User: How does this antibody Fv sit on its target, the ribosomal processing cysteine protease Prp from Peptoniphilus?

Target: MISIEIYKKDNLFFGFKSQGHADYSNGEYDIVCAGVSTLTQTLYFYLQDKGITDVEESQKQGYLYYKVKKNIEKPEVQAAFEFMLTGLELLKNNYSKYIKLKIMEVQND

Starting design: VH: EVQLLESGPGLVKPSQTLSLTCTVSGGSISDYDYDWSWIRQHPGKGLEWIGYIIVRTIMYYNPSLKSRVAMSVDTSKNQFSLTLSSVTAADTAVYYCARDDFFDWNIDIWGQGTLVTVSS VL: DIQMTQSPSSLSASVGDRVTIACRASQSISDDLNWYQQKPGKAPKLLIYAASTLESGVPSRFSGSGSGTDFTLTISSVRPEDFATYFCQQSSSSPDTFGQGTKVDIK

Predicted complex (target, then binder):
């Protein structure tokens, strides 16, 4: 199971938390894990390449947390999150027993 | 073994602020496998989820309480806290702190609960 | 908010009876449904998560089933220690919401 929470404030995306359990005995889980990792890492590197560098992040095996601290209203930030979310929803629709996905309107303090 | 314990005043007057603290022992509040919640149980009624803390600076509050609720974390004391402002008799409840499993989206450890009575 | 409706609100059972508790969600919650047991004066205790997965240490006489909107908790043969109040809870959509509870009393 891979659990993903995507965070919004004032209807603008700004961050996510992703975590998964290791299950090396399951090939479908490995495919989903690779797909999720690709989508989340692409978001991270794409925004860095666009100069979005005021971020908070933490990464460990099976865990990724990422938060854009400033300029979340920029079209490239919102588009990148929307693109990643579309990809994650495609994975969930095809592999629903391996992904939990929730979008949350939160307080970003 | 991880344990959670609520502390704070058991009696609060109407219009005042209710304040509670949860102390975590046997584990770390900074463990990213878990989120940390406040839940309340009204007398003779069901449970109401108040909110949870995701990463020290991100809090989700139940929209029904959002205008009156604040939560905070003190990692040096391994504690997290709840405040609820402008209380009325409707806020009388047993208040629980809890540990949420991020992987399976359940509450796997509850505190013992503390009764807070709002009375004139 | 997703409304969770439990039925019945209370029931009486004898030791050894099969007990069934229903929980219905106002919209689909997939399998994001948890069951908790609460004894008088105690905090709730997780029994079942993901609709059907038993929490570690929970007796096998407890089982959960369902997906989407209709869920069931079953106790195959009630023991004296099972007389308690049971709550379902959805975690699919924030805010998380609970059923109103089902009290299981000794007959």
């Amino acid at each position: 199971m891979i659990s993903i929470e995507i965070y919004k404030k004032d209807n603008l995306f700004f961050g996510f938390k992703s975590q998964g359990h290791a299950d090396y005995s399951n090939g479908e889980y490995d495919i989903v894990c690779a797909g999720v990792s690709t989508l989340t890492q692409t978001l991270y590197f794409y925004l860095q390449d666009k100069g979005i560098t005021d971020v908070e992040e933490s990464q460990k095996q099976g865990y990724l947390y990422y938060k854009v601290k400033k300029n979340i209203e920029k079209p490239e930030v919102q588009a990148a999150f929307e693109f990643m979310l579309t990809g994650l929803e495609l994975l969930k629709n095809n592999y629903s027993k391996y992904i939990k996905l929730k979008i949350m309107e939160v307080q970003n303090d | 073994e991880v344990q959670l314990l609520e502390s704070g005043p058991g009696l609060v007057k109407p219009s005042q602020t209710l304040s509670l603290t949860c102390t975590v022992s046997g584990g770390s509040i900074s463990d990213y496998d878990y989120d940390w919640s406040w839940i309340r149980q009204h007398p003779g009624k069901g449970l109401e989820w108040i909110g949870y803390i995701i990463v020290r600076t991100i809090m989700y509050y139940n929209p029904s309480l959002k205008s009156r609720v604040a939560m905070s974390v003190d990692t040096s004391k391994n504690q997290f806290s709840l405040t609820l402002s402008s209380v009325t008799a409707a806020d009388t409840a047993v208040y629980y702190c809890a540990r949420d499993d991020f992987f399976d989206w359940n509450i796997d450890i509850w505190g013992q609960g503390t009764l807070v009575t709002v009375s004139s | 908010d997703i409304q969770m409706t439990q039925s019945p609100s209370s029931l009486s059972a004898s030791v050894g009876d099969r007990v069934t508790i229903a929980c219905r969600a106002s919209q689909s919650i997939s399998d994001d449904l948890n069951w908790y047991q609460q004894k008088p004066g105690k905090a709730p205790k997780l029994l079942i998560y993901a609709a059907s997965t038993l929490e570690s240490g929970v007796p096998s006489r407890f089982s959960g089933s369902g997906s989407g909107t209709d869920f069931t908790l079953t106790i195959s043969s009630v023991r004296p220690e099972d007389f308690a109040t049971y709550f379902c809870q959805q975690s699919s959509s924030s805010p998380d919401t609970f059923g109103q509870g089902t009290k299981v009393d000794i007959k």

Reply: It lies mainly across the target's strands. VH F102 rests against target S3, E5, K17 and Q19, and VH W105 against K100 to K102. CDR-H2 covers Y7, F14, Y65 and M104 to Q107, while VL D31 and VL D32 form salt bridges with K100.

Numbering is sequential along each chain, and residues without VH or VL belong to the target. All structures and outcomes here are model predictions, untested by experiment. Each mutant is built on and compared with the reference, the best design so far.

User: What happens with VH F102->I + VL D32->E + VL S91->G?

Reply: This mutant is predicted to be very harmful. It alters the ring against the strands, a salt bridge to K100 and a residue with a backbone hydrogen bond to K102. No reliable pose emerges, so the cause is unresolved.

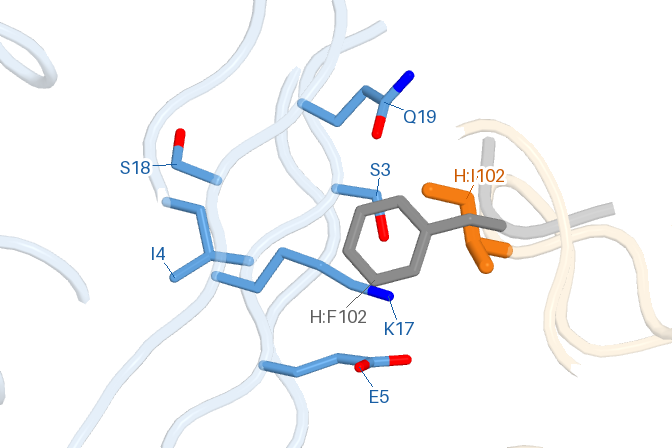
VH F102->I near target S3, E5, K17 and Q19, with the old side chain gray, the new one orange and target residues blue. Here and below, any dashes link polar atoms that lie close in one sampled model; the text counts only contacts that most of the models share.

User: And VH D33->H + VH V55->L?

Reply: The pair is predicted to impair binding. VH D33 hydrogen-bonds to Q19 and VH V55 touches Y65. The larger replacements may fit poorly, but the pose is too uncertain to tell.

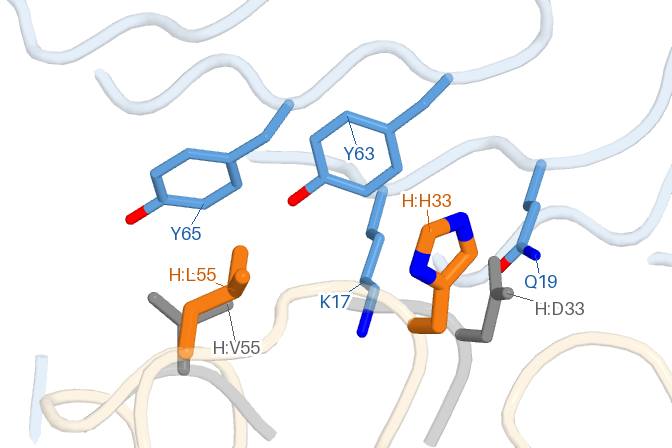
VH D33->H + VH V55->L near target K17, Q19, Y63 and Y65.

User: What about VH Y52->R + VH W105->N?

Reply: This is predicted to be harmless, with no gain. Arginine trades contact with M104 for a position near the like-charged K102, and asparagine replaces tryptophan's broad packing with a hydrogen bond to K102. VH F103 loses its backbone bond to S3, but a new salt bridge from VH D33 to K60 may compensate.

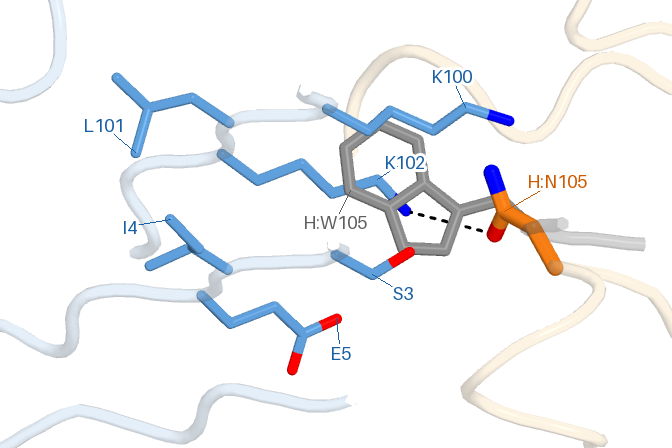
VH W105->N near target S3 and K100 to K102.

User: How does VL D31->E + VL S92->A fare?

Reply: Predicted binding is essentially unchanged. Glutamate loses the salt bridge to K100, and VL position 92 only grazes K102 either way. The lost bridge may be dispensable, or offset by a new one between VH R56 and E56.

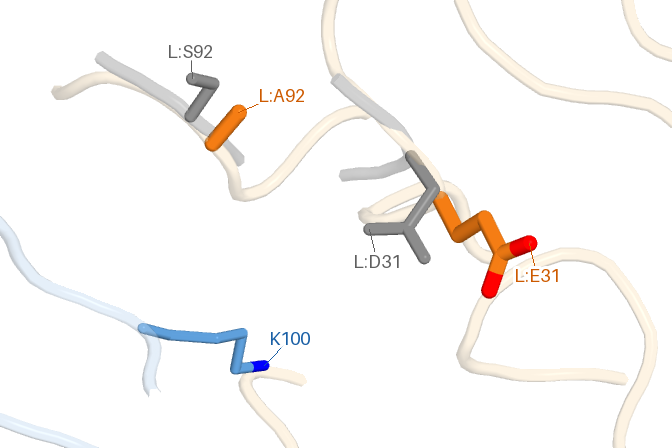
VL D31->E + VL S92->A near target K100.

User: And VH Y60->N + VH F102->Y?

Reply: Together they are predicted to impair binding severely, and the Fv cannot be placed reliably. Asparagine removes a ring lying along M104 to V106, while tyrosine adds a hydroxyl to the ring beside E5 and K17. Either could be responsible.

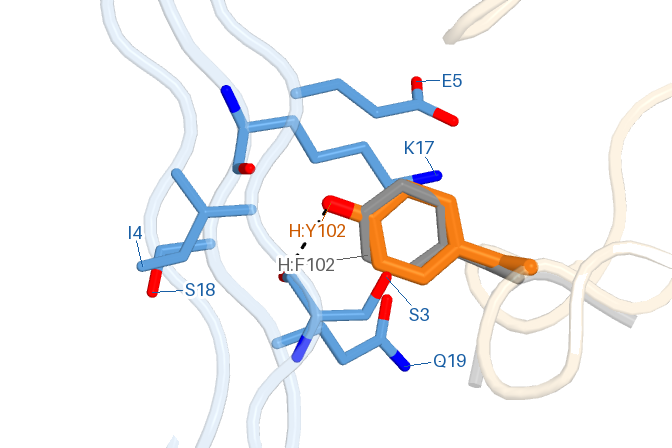
VH F102->Y near target S3, E5, K17 and Q19.

User: What does VH Y61->K + VH F102->E do?

Reply: It is predicted to be neutral. Lysine lies against Q107, which tyrosine only brushes. Glutamate keeps contact with K17 and Q19 and pairs with K17's charge, but sits near the negative E5, and VH Y32 loses its backbone bond to K17. These effects may cancel.

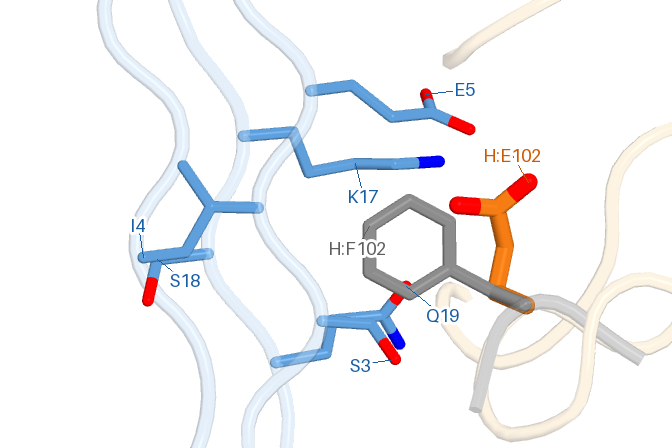
VH F102->E near target E5, K17 and Q19.

User: And VH I54->W + VH D104->Y?

Reply: This mutant is predicted to be harmless but no better. Tryptophan leaves Y7 for K17, Y63 and Y65, while VH V55 loses Y65, so the extra bulk seems mostly to redistribute packing. VH position 104 shifts from grazing K100 to grazing H21.

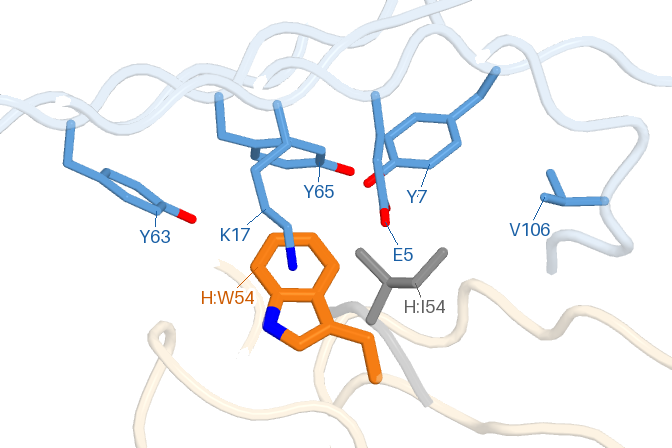
VH I54->W near target Y7, K17, Y63 and Y65.

User: What about VH R56->K + VH F103->L?

Reply: The pair is predicted to improve binding greatly and becomes the reference. Neither residue at VH position 56 has a steady target contact. Leucine keeps the backbone bond to S3 but gives up phenylalanine's packing against Q19 and H21, while VH V55 gains K17 and VH M59 gains N108. The smaller side chain may let the Fv settle better, though neither mutation is isolated.

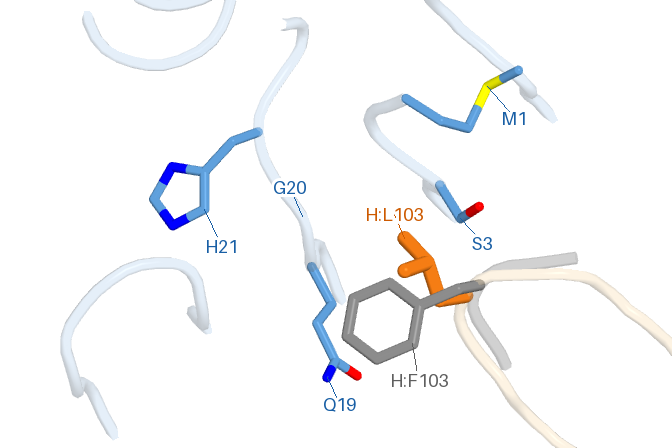
VH F103->L near target S3, Q19 and H21.

User: How about VH V55->T + VH M59->R + VL D32->T?

Reply: These are predicted to be helpful, and all are carried forward. VH T55 keeps Y65 but loses K17, and VL T32 rests against K100 in place of a salt bridge. Arginine exchanges packing against N108 for a backbone bond to Q107 and a salt bridge with D109. Nearby, VH T57 gains hydrogen bonds to K67 and the D109 backbone, so a better-anchored target tail may explain the gain.

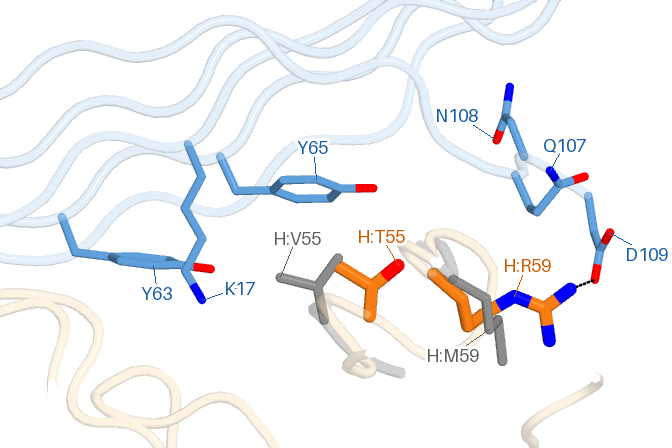
VH V55->T + VH M59->R near target Y65 and Q107 to D109.

User: And VH Y52->W + VH T57->N + VL S94->Y?

Reply: This combination is predicted to be very harmful, leaving no trustworthy pose. It replaces VH Y52, which now hydrogen-bonds to E5, and the threonine holding K67 and D109. It also enlarges a serine at the edge of K102 and M104. Lost bonds and crowding are both plausible.

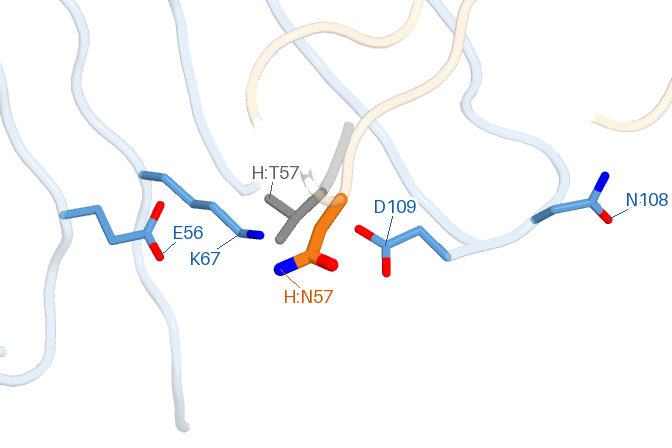
VH T57->N near target E56, K67, N108 and D109.

User: What comes of VH D33->N + VL S91->T?

Reply: They are predicted to improve binding and join the reference. Asparagine keeps the hydrogen bond to Q19 without a charge, and threonine keeps the backbone bond to K102 while adding a methyl group. The unchanged contacts do not explain the gain.

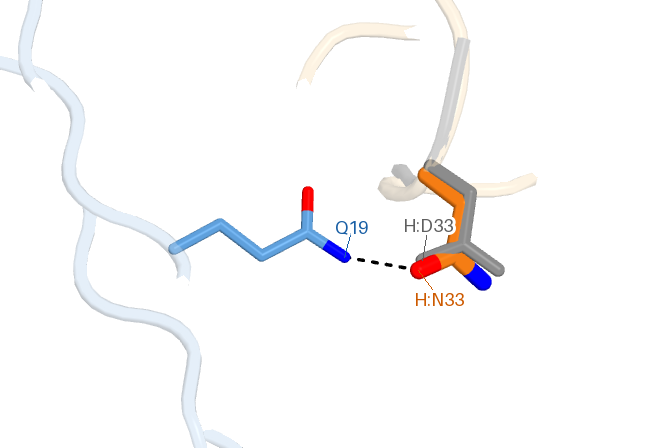
VH D33->N near target Q19.

User: And VH Y32->S + VH Y60->V?

Reply: Binding is predicted to be impaired. Serine still touches Y63, replaces packing against K60 with a hydrogen bond, and bonds to K17 through the backbone. Valine keeps M104 but loses E105 and V106. The bonds from VH Y52 to E5 and VH T57 to D109 also go, and the new contacts apparently fall short of compensating.

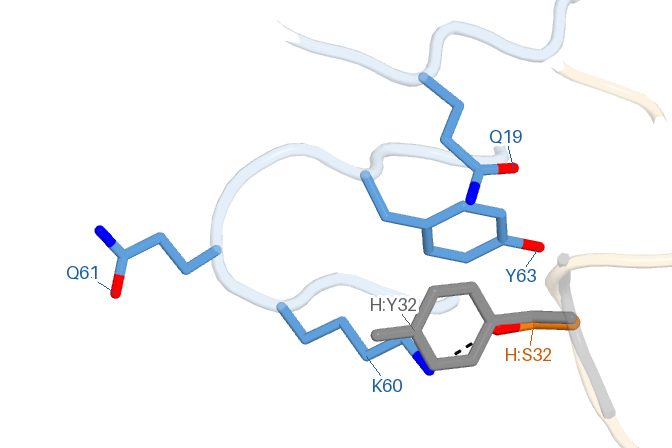
VH Y32->S near target Q19, K60, Q61 and Y63.

User: What about VH Y32->D + VL T32->N?

Reply: This mutant is predicted to be harmful. Aspartate gains a salt bridge with K60 and a backbone bond to K17, while VL position 32 only skims K100 before and after. VH L103 loses a backbone bond to K100 that it has in the reference. That loss, or the missing tyrosine ring, may outweigh the charge pair.

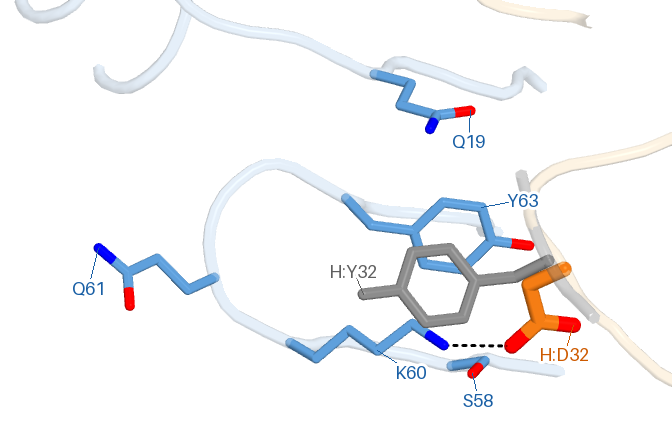
VH Y32->D near target Q19, K60 and Y63.

User: And VH I58->T + VH R59->E + VH D104->I?

Reply: They are predicted to impair binding sharply, with no dependable pose. Threonine brings polarity to a largely hydrophobic patch of F14, Y65, K67 and V106, and glutamate could repel D109. VH D104, by now backbone-bonded to K100, changes too, so the effects cannot be separated.

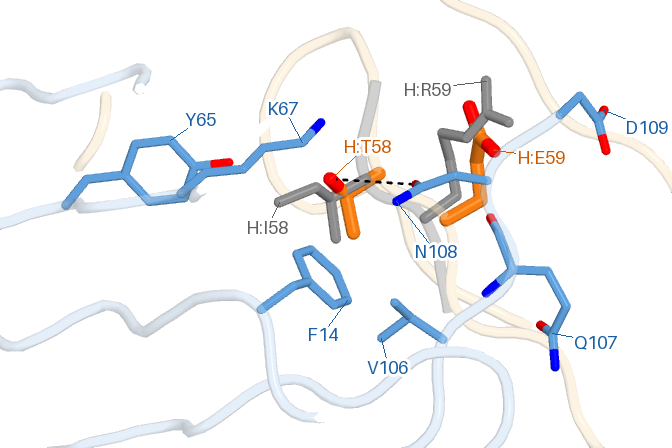
VH I58->T + VH R59->E near target F14, Y65, V106 and D109.

User: How does VL T91->Y + VL S92->W do?

Reply: It is predicted to be very harmful. Tyrosine keeps the backbone bond to K102 and adds packing and a hydrogen bond with K100. Tryptophan reaches target K92, whereas serine only grazes K102, and VL D96 gains a salt bridge with K102. These added contacts leave the large drop unexplained.

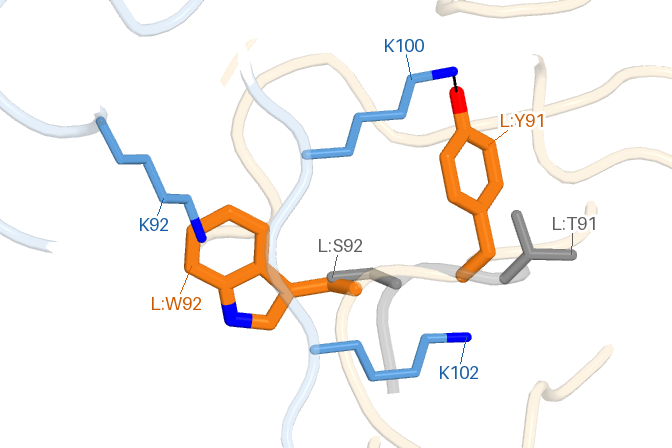
VL T91->Y + VL S92->W near target K92, K100 and K102.

User: And VH N33->Q + VH Y60->M?

Reply: The pair is predicted to impair binding. Glutamine, perhaps too long, loses the hydrogen bond to Q19. Methionine keeps M104 and V106 but not E105. As in the mutant with VH V60, VH Y52 loses its bond to E5, hinting that the ring at VH position 60 helps position its neighbors.

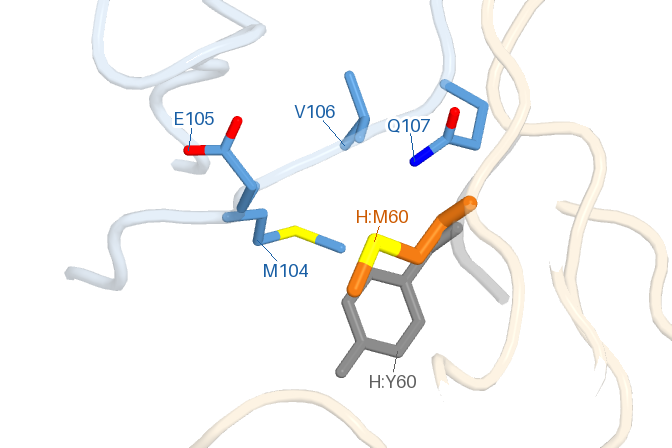
VH Y60->M near target M104 to Q107.

User: What about VH Y52->K + VH R59->M?

Reply: This mutant is predicted to be helpful and becomes the reference. Lysine turns the hydrogen bond to E5 into a salt bridge while still lying against M104, which VL S94 now also contacts. Methionine keeps the backbone bond to Q107 but gives up the D109 salt bridge, so that bridge appears unnecessary. Pairing with E5 may drive the gain. Positive charge alone seems insufficient, since VH R52 forms no such bridge in its mutant.

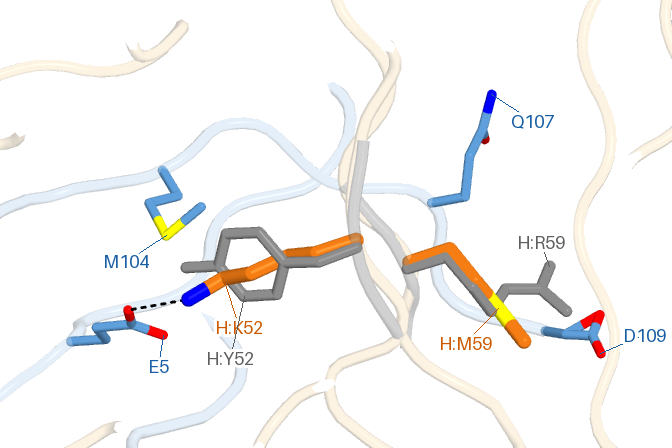
VH Y52->K + VH R59->M near target E5, M104, Q107 and D109.

User: And VH Y32->I + VH F102->Y?

Reply: These are predicted to be harmful. Isoleucine keeps Y63 but loses K60. Tyrosine adds hydrogen bonding to the target's strand backbone but loses S18, and VH I54 loses K17. Reduced packing may cost more than the new bonds return.

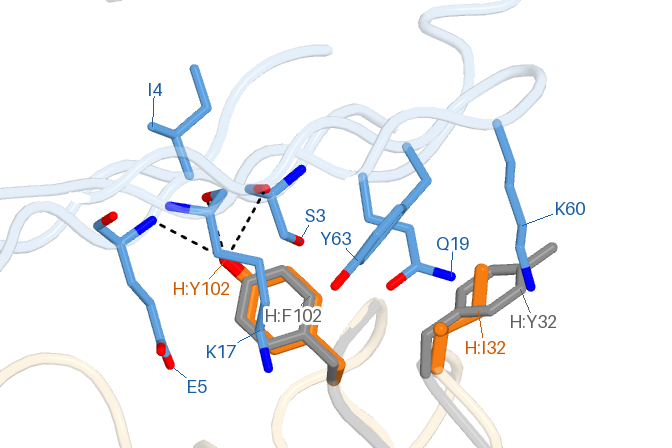
VH Y32->I + VH F102->Y near target S3, E5, K17, K60 and Y63.

User: Which design is best overall?

Reply: It carries VH D33->N + VH Y52->K + VH V55->T + VH R56->K + VH F103->L + VL D32->T + VL S91->T, with VH M59 restored. It is predicted to bind far better than the start, and its modelled interface is confident.

Final design: VH: EVQLLESGPGLVKPSQTLSLTCTVSGGSISDYNYDWSWIRQHPGKGLEWIGKIITKTIMYYNPSLKSRVAMSVDTSKNQFSLTLSSVTAADTAVYYCARDDFLDWNIDIWGQGTLVTVSS VL: DIQMTQSPSSLSASVGDRVTIACRASQSISDTLNWYQQKPGKAPKLLIYAASTLESGVPSRFSGSGSGTDFTLTISSVRPEDFATYFCQQTSSSPDTFGQGTKVDIK

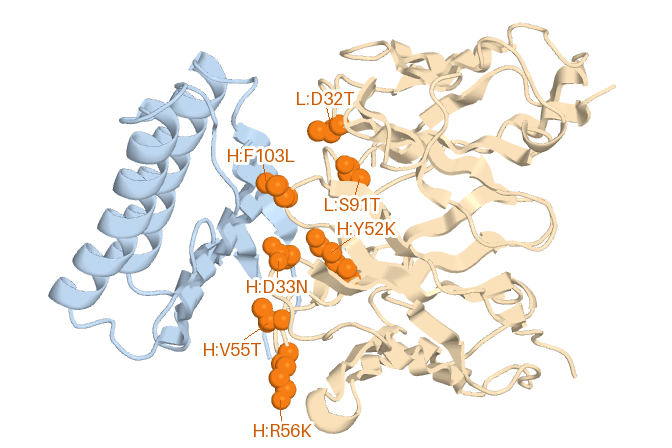
The whole final complex, with the target pale blue, the binder pale orange and side chains that differ from the start as orange spheres.

User: What does this target want from a binder?

Reply: The predictions favor packing across its strands with well-placed polar partners, though mutations come in groups and individual preferences are inferred. VH F102 covers S3, E5 and K17 to Q19, VH I58 meets the hydrophobic F14, Y65 and V106, and tyrosines suit VH position 32, against K60 and Y63, and VH position 60, against M104 and V106. Every mutant replacing either tyrosine fares worse. VH W105 spans K100 to K102 but appears more replaceable.

The favored polar partners are VH K52 for E5, VH D35 for K17, VH N33 for Q19, and VH T57 for K67 and D109. Backbone bonds from VH M59, VH L103, VH D104 and VL T91 hold Q107, S3, K100 and K102. Moderate size suits VH position 103, with leucine, and VL position 91, with threonine.

The predictions argue against paired bulky aromatics at VL positions 91 and 92, and suggest caution with tyrosine or isoleucine at VH position 102, polarity at VH position 58 and an acid facing D109. Extra hydrogen bonds and salt bridges alone do not reliably improve predicted binding, particularly when existing packing is lost.